Fitting a nanobody to the S1 domain of ribonuclease R

The chemical problem at this site was how to cover a mixed surface. Its strands and loops placed aromatic and aliphatic side chains beside glutamates, a histidine and backbone groups able to form hydrogen bonds. A binder had to bury the greasy parts without leaving the polar ones short of partners.

The target was the S1 motif domain of ribonuclease R from Chlamydia pneumoniae: NKFLQEQPKTTYHAYIITANHEGLSFVVTEFCHEGFIAAAELPKEYSLKKNALPESIPDKMKPGASIKVTIDSVNLLTQKIVWSIA

The starting binder was this nanobody: QVQLQESGGGLVQAGGSLRLSCAASGTTISRKNVGWYRQAPGKEREFVAAILVTYPPVYADSVKGRFTISRDNAKNTVYLQMNSLKPEDTAVYYCAVVQRGIYYPLGSLYWGQGTQVTVSS

Structure prediction before any mutation:
């Protein structure tokens, strides 16, 4: 099983696309792939309230900000990746 | 099969401009994310820019405001307009497209052969 041969805690680099109360969308630069982390799975410092004003969004969460992410799991049937903040 | 061919590299003075092209065959790039990467001697390959299907393009911090990525779907080609070039931009530039597969993140990037950009001071 080729997937199981990868190191499970490989860190990937990403840039944020959008951040809102539903979660964080980003692009993983190593393979130009879009990812998403739902708000419930984010550290509290990445949480945004519904209707948060644009100026209240921390710089580290604005579009274009750099983050590091890891893969928690891969669902091979749906080909969905579960990401978390590294 | 998928083939990518970069062109447009060369020698240019600092402050100058170049436009790189990435012509694709064996795949249609209009529905795919396409990235530009670069590698200087003795350094790891680094991300430069990506053009995405559903979102605006993304740029590495070191090139924001100077480089612009675009695509021409009729020519199945992606471009990287490089302005205000600096000696630190010297590298071999590669374009890449991700082939879908069930082995995330093991999905294969198809790479071009690369085009050399040399920026003299």
């Amino acid at each position: 099983n080729k997937f199981l041969q990868e190191q499970p805690k490989t860190t990937y680099h990403a840039y944020i696309i959008t951040a809102n109360h539903e979660g964080l969308s980003f692009v993983v630069t190593e393979f130009c792939h879009e990812g998403f982390i739902a708000a419930a799975e984010l550290p509290k410092e990445y949480s945004l309230k519904k209707n948060a004003l644009p100026e209240s969004i921390p710089d580290k969460m604005k579009p274009g900000a750099s983050i590091k992410v890891t893969i928690d799991s891969v669902n091979l049937l749906t080909q969905k990746i579960v990401w978390s903040i590294a | 099969q998928v083939q990518l061919q970069e062109s447009g590299g060369g020698l240019v003075q600092a402050g100058g401009s170049l436009r790189l092209s990435c012509a694709a065959s064996g795949t249609t790039i209009s529905r795919k994310n396409v990235g530009w990467y670069r590698q200087a001697p003795g350094k790891e390959r680094e991300f430069v820019a990506a053009i995405l299907v559903t979102y605006p393009p993304v740029y590495a911090d070191s090139v924001k405001g100077r480089f612009t990525i675009s695509r021409d779907n009729a020519k199945n080609t992606v471009y990287l307009q490089m302005n205000s070039l600096k000696p630190e931009d010297t590298a071999v530039y590669y374009c890449a497209v991700v082939q879908r597969g069930i082995y995330y993140p093991l999905g294969s990037l198809y790479w071009g052969q690369g085009t050399q950009v040399t920026v003299s001071s």

Every gain, loss or tie in binding was a computational prediction, and the structures too were computed rather than measured. Each candidate was compared with the parent sequence, the best design up to that point. Numbering runs sequentially along each chain, without an antibody scheme, and residues belong to the binder unless marked as the target's.

The first candidate had aspartate in place of Asn33 in CDR1 and valine in place of Tyr55 in CDR2, and it ranked far lower. Asn33 had hydrogen-bonded to the backbone of target Cys32, while Tyr55 lay against target Ile17 and Glu34. The candidate could not be placed reliably on the target, so the cost of each replacement was unclear.

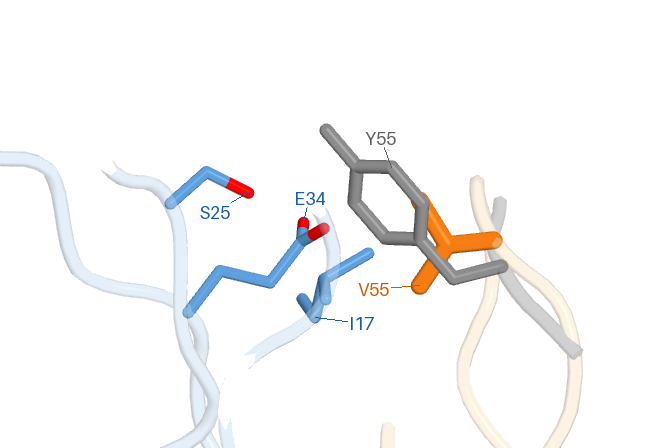
Valine (orange) in place of Tyr55 (gray), with target Ile17, Ser25 and Glu34 (blue). Dashes in these pictures mark polar contacts in a single prediction; the text counts only contacts that most of the models share.

Aspartate in place of Asn33, now with proline in place of Val34, scored far below the parent sequence, again without a trustworthy bound model. Val34 had only grazed target Cys32. Aspartate lacks asparagine's hydrogen-bond donor and proline restricts the backbone, so either might have disturbed CDR1.

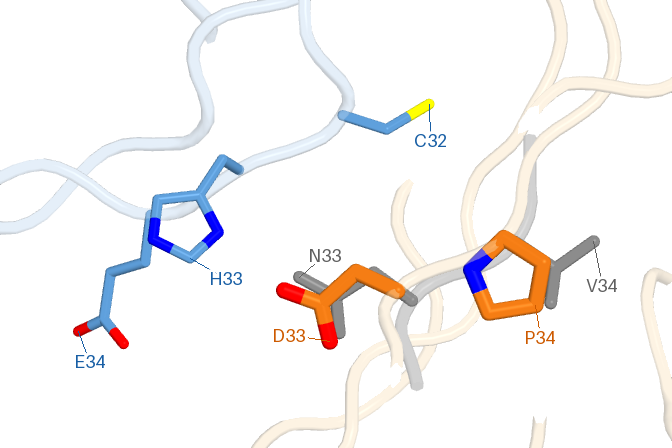
Aspartate in place of Asn33 and proline in place of Val34, with target Cys32, His33 and Glu34.

Leucine in place of both Tyr59 in CDR2 and Ile102 in CDR3 was predicted to be harmless, and the parent sequence stayed. Tyr59 had just brushed target Tyr15, and Ile102 target Leu76 and Gln79. Neither leucine held a lasting contact, though Thr54 gained a hydrogen bond to target Glu34. There was apparently little to lose at these positions.

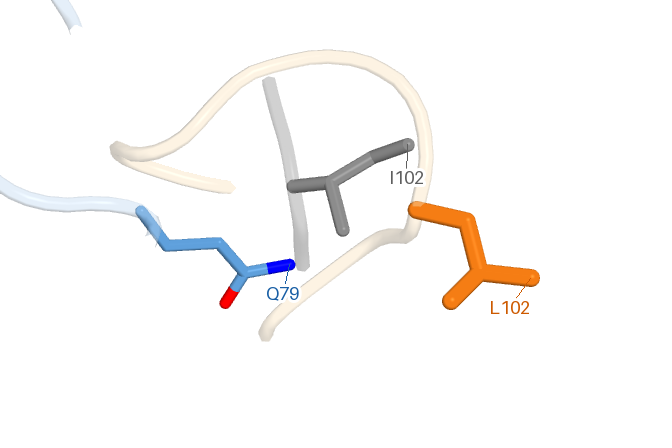
Leucine in place of Ile102, with target Gln79.

With threonine in place of Asn33 and alanine in place of Tyr55, the predicted effect was negative. Threonine rested on target Cys32 and hydrogen-bonded to target Glu34, but the backbone bond was gone. Alanine hardly reached target Ile17. The binder repositioned, bringing Leu52 against target Ile17 and Val27, which seemingly did not repay the losses.

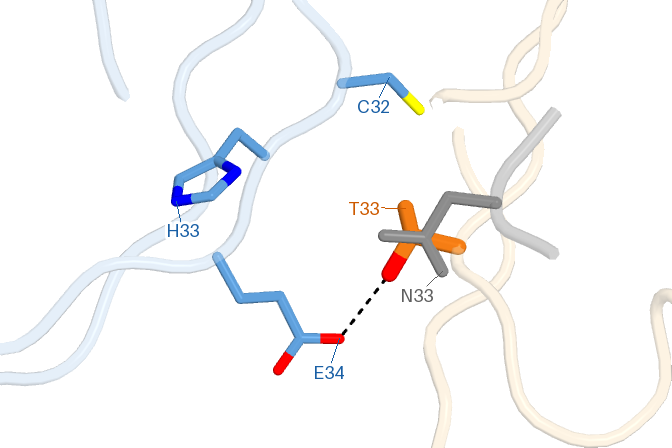
Threonine in place of Asn33, with target Cys32, His33 and Glu34.

Arginine in place of Gly101, alanine in place of Tyr104 and phenylalanine in place of Leu109, all in CDR3, ranked level with the parent sequence and were not kept. Arginine found no regular partner, where glycine had skimmed target Gln79. Position 104 traded target His33 for Phe31, and position 109 added target Glu30 to its contact with Phe31. Thr54 again bonded to target Glu34. Gains and losses may have cancelled.

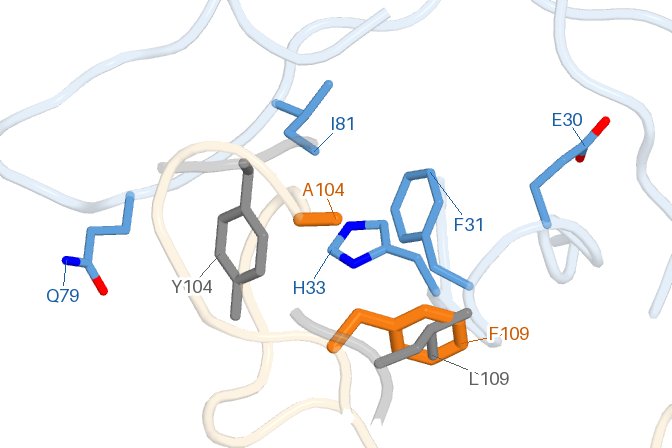
Phenylalanine in place of Leu109 and alanine in place of Tyr104, with target Glu30, Phe31 and His33.

Tyrosine in place of Leu52, proline in place of Tyr55 and asparagine in place of Tyr59 were together predicted to diminish binding. Positions 52 and 59 remained in only glancing contact with the target. Proline kept target Ile17 but gave up Glu34, and the binder sat differently. Moving a tyrosine to another part of CDR2 did not appear to make up for its removal.

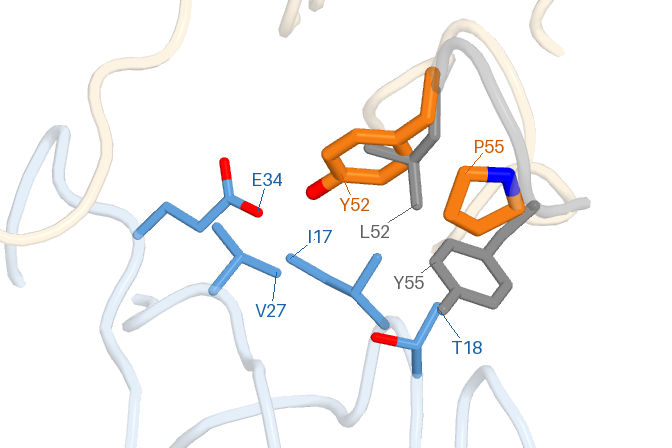
Proline in place of Tyr55 and tyrosine in place of Leu52, with target Ile17, Val27 and Glu34, and the old binder overlaid on the new pose.

Glutamate in place of Val98 and proline in place of Ile102, both in CDR3, ranked higher. Valine had leaned on target Phe31, whereas glutamate lay along target His33 and hydrogen-bonded to it, a natural pairing of carboxylate and imidazole. Proline remained peripheral, near target Gln79, but may have stiffened the loop. Leu52 also settled against target Ile17 and Glu34, and Thr54 bonded to the latter. The credit could not be divided, and both replacements entered the parent sequence.

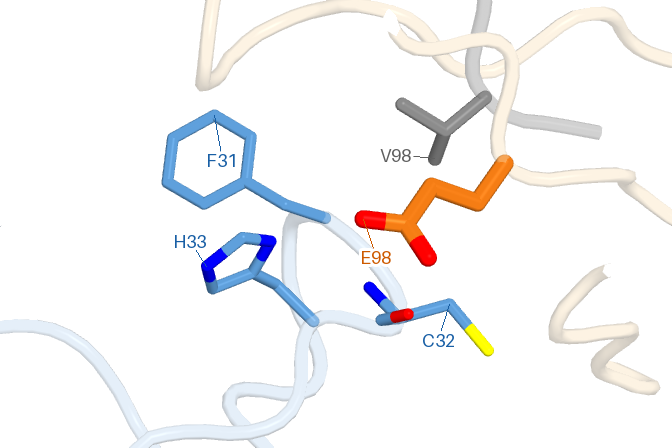
Glutamate in place of Val98, with target Phe31, Cys32 and His33.

Methionine in place of Leu52, phenylalanine in place of Leu106 and tyrosine in place of Gly107 were predicted to boost binding. Methionine retained target Val27 and Glu34 while releasing Ile17. In CDR3, Leu106 had by then been touching target Phe31, His33, Ile81 and Trp83; phenylalanine lay on target Val74 and Ile81. Tyrosine took over target Phe31 and His33, which glycine had left almost untouched. The two rings plausibly covered more nonpolar surface, although Pro105 lost target Ile81. All three replacements were carried forward.

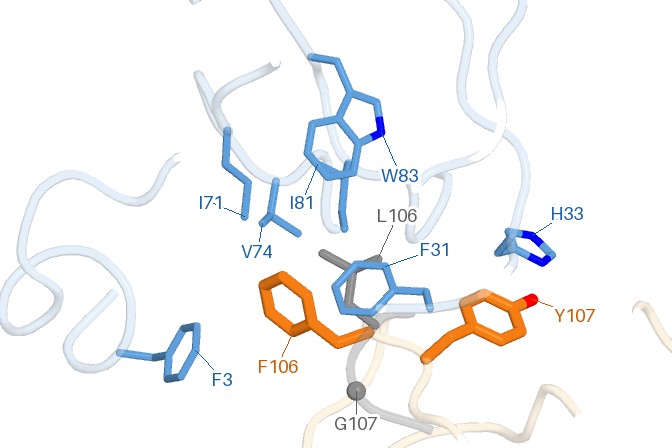
Phenylalanine in place of Leu106 and tyrosine in place of Gly107, with target Phe31, His33, Val74 and Ile81.

Glycine in place of Val58 in CDR2, with serine in place of Gly101, scored above the parent sequence and succeeded it. Valine had touched target Ile17 and Val27, while glycine made a backbone hydrogen bond to target Tyr15. Removing the side chain may have let the main chain approach that strand. Position 101 had no persistent contact before or after. Glu98 nestled against target Cys32 and His33, and framework Lys64 moved its hydrogen bond from the backbone of target Pro63 to that of Gly64.

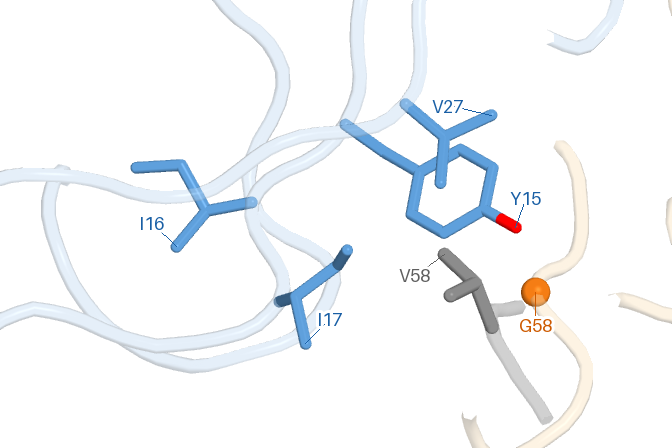
Glycine in place of Val58, with target Tyr15, Ile17 and Val27.

Leucine in place of Tyr104 and aspartate in place of Pro105 had a strongly negative predicted effect. In the current parent sequence, Tyr104 covered target Ile71 and Val74, and Pro105 met target Phe31 and Ile71. Leucine went to target Phe3 and aspartate to target Gln79, while Phe106 traded target Val74 for Phe31. The loop had left a hydrophobic patch, perhaps because a carboxylate is costly to bury there.

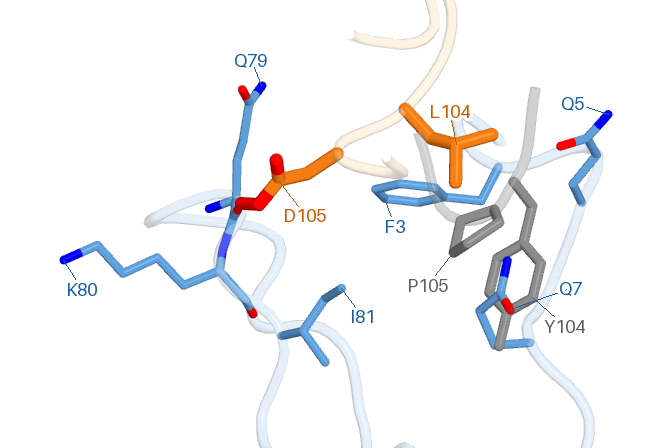
Aspartate in place of Pro105 and leucine in place of Tyr104, with target Phe3 and Gln79, and the old binder overlaid on the new pose.

A candidate with glycine in place of Tyr104 and arginine in place of Tyr107 ranked lower. Arginine kept target Phe31 and His33 and bonded to the backbone of target Gln79, but lost Ile81. Glycine abandoned target Ile71 and Val74, and as the binder moved, Pro105 and Phe106 lost hydrophobic contacts too. Alanine had been tolerated at position 104 earlier, but that was before the tyrosine occupied this patch.

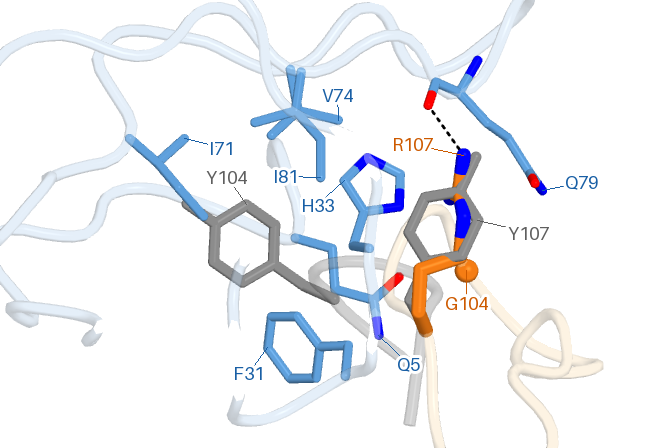
Arginine in place of Tyr107 and glycine in place of Tyr104, with target Phe31, His33, Ile71, Val74 and Gln79.

Leucine in place of Val34, lysine in place of Tyr55 and tyrosine in place of Ser108 were predicted to be harmful. Positions 34 and 108 offered little contact in either form. Tyr55 had by now added a hydrogen bond to target Glu34. Lysine stayed beside that glutamate but lost both the bond and target Ile17, suggesting that opposite charge alone was a poor substitute for the ring.

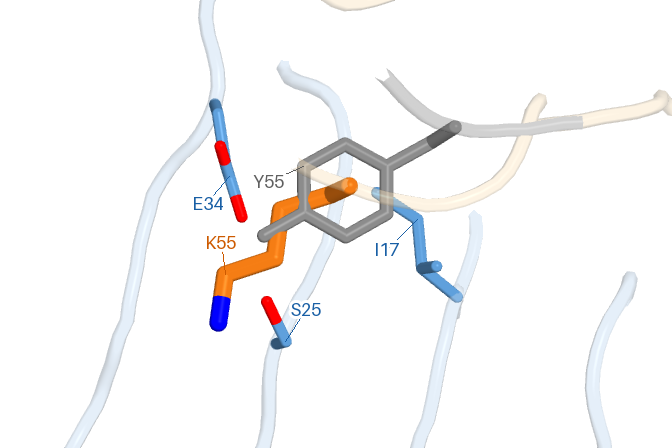
Lysine in place of Tyr55, with target Ile17, Ser25 and Glu34.

Asparagine in place of Tyr55, aspartate in place of Glu98 and phenylalanine in place of Leu109 scored far below the parent sequence. Asparagine preserved the contact with target Ile17 and the bond to Glu34, and phenylalanine kept target Phe31 but not Glu30. Aspartate, one carbon shorter than glutamate, no longer bonded to target His33, so insufficient reach was a plausible cause. The binder also shifted, and Arg100 lost its hydrogen bond to target Gln79.

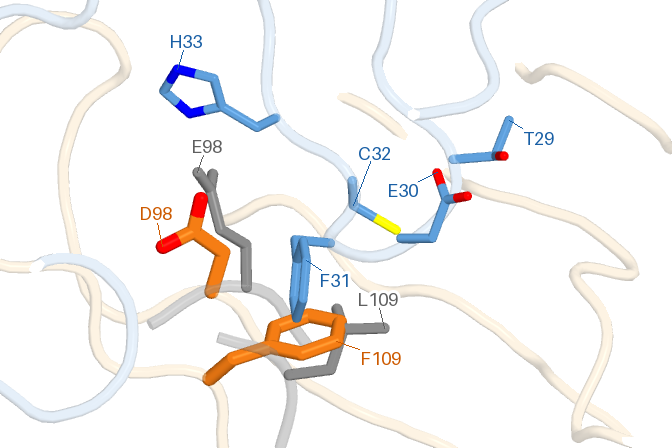
Phenylalanine in place of Leu109 and aspartate in place of Glu98, with target Glu30, Phe31, Cys32 and His33.

Histidine in place of Val34 and aspartate in place of Tyr55 were predicted to diminish binding sharply. Histidine, like valine, scarcely met target Cys32. Aspartate lost target Ile17 and lay against Glu34 with no hydrogen bond, where like charges probably repelled. The whole binder was displaced, breaking the bonds from Lys64 and Arg100.

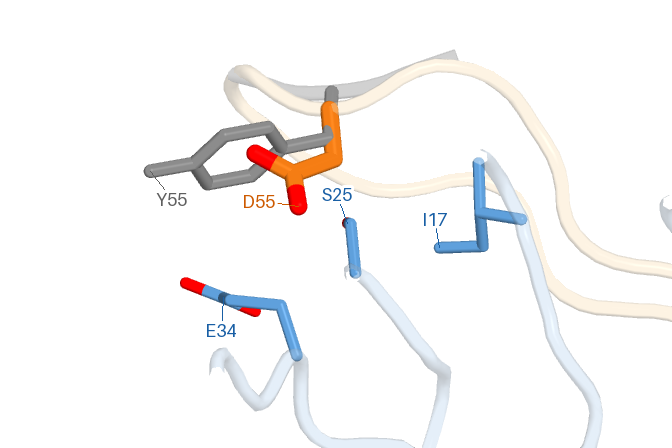
Aspartate in place of Tyr55, with target Ile17, Ser25 and Glu34, and the old binder overlaid on the new pose.

Glutamine in place of Asn33 and glutamate in place of Gly35 ranked far lower, and no dependable complex emerged. Asn33 had been bonded to the backbone of target Cys32, with Gly35 just within reach of that residue. A longer amide might have spoiled the geometry, or a charged side chain might have found no room where glycine had been.

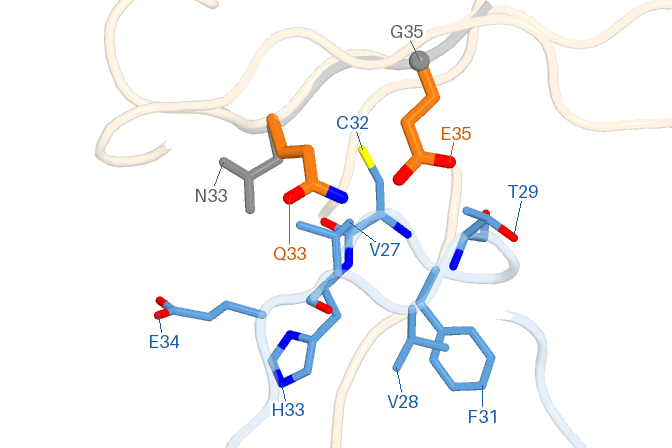
Glutamine in place of Asn33 and glutamate in place of Gly35, with target Phe31, Cys32 and His33, and the candidate overlaid on the earlier design's pose.

For histidine in place of Tyr55 and tryptophan in place of Tyr104, the predicted effect was neutral, leaving the parent sequence unchanged. Histidine reproduced the contacts with target Ile17 and Glu34, including the hydrogen bond, and tryptophan covered target Ile71 and Val74 as tyrosine had. Other aromatic rings could apparently do the same jobs.

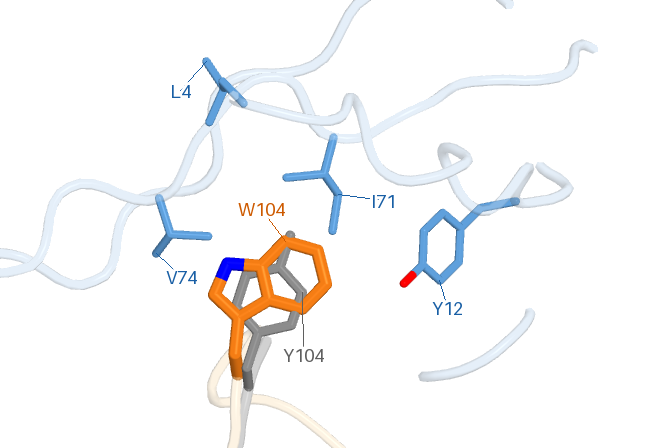
Tryptophan in place of Tyr104, with target Tyr12, Ile71 and Val74.

Histidine in place of Pro57, lysine in place of Arg100 and aspartate in place of Tyr107 were predicted to be very harmful. Position 57 stayed marginal, near target Tyr15. Lysine did not maintain arginine's bond to target Gln79. Aspartate let go of target His33 and Ile81 and only grazed Phe31, and Glu98 lost its hold on target Cys32 and His33. Tyr107 may therefore have supported Glu98, though the replacements were not separated.

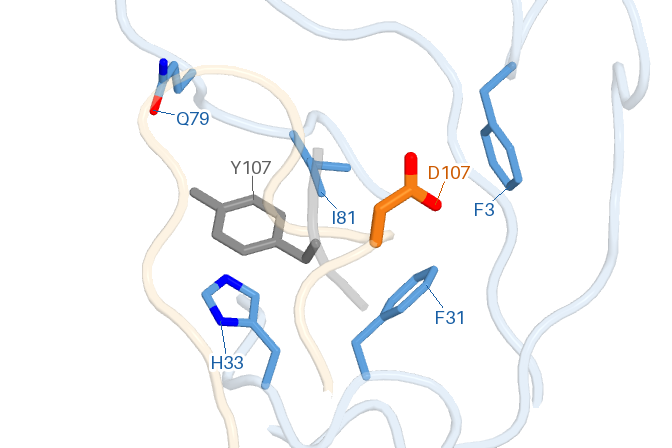
Aspartate in place of Tyr107, with target Phe31, His33 and Ile81.

The best design overall was the ninth candidate, which carried Met52, Gly58, Glu98, Ser101, Pro102, Phe106 and Tyr107. It ranked far above the starting nanobody, with a confidently modelled interface.

Its sequence was: QVQLQESGGGLVQAGGSLRLSCAASGTTISRKNVGWYRQAPGKEREFVAAIMVTYPPGYADSVKGRFTISRDNAKNTVYLQMNSLKPEDTAVYYCAVEQRSPYYPFYSLYWGQGTQVTVSS

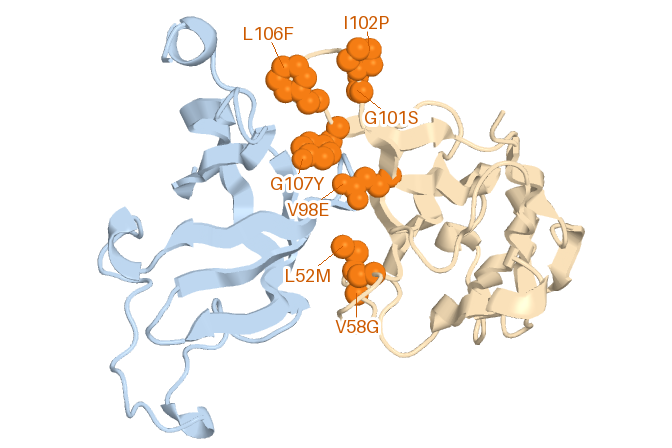
The final complex, with the target in pale blue, the binder in pale orange and side chains that differ from the start as orange spheres.

Although replacements were always tested in groups, the predictions favored a consistent arrangement. Polar anchors of the right length met the target's central stretch: Asn33 at the backbone of Cys32 and Glu98 at His33, with Arg100 reaching target Gln79. CDR3 supplied rings, with tyrosine or tryptophan at 104, Pro105, Phe106 and Tyr107 spread across target Phe31, Ile71, Val74, Leu76 and Ile81, and Leu109 beside target Glu30 and Phe31.

In CDR2, the predictions favored tyrosine or histidine at 55, able both to cover target Ile17 and to bond to Glu34, along with methionine at 52 against target Val27 and glycine at 58 beside target Tyr15. Framework Tyr37, Phe47 and Lys64 completed the interface. The changes to avoid were those seen in lower-ranking candidates: replacing Asn33, shortening Glu98, crowding Gly35, removing the aromatic ring at 55, stripping side chains from the CDR3 hydrophobic cluster, and placing aspartate at 55, 105 or 107.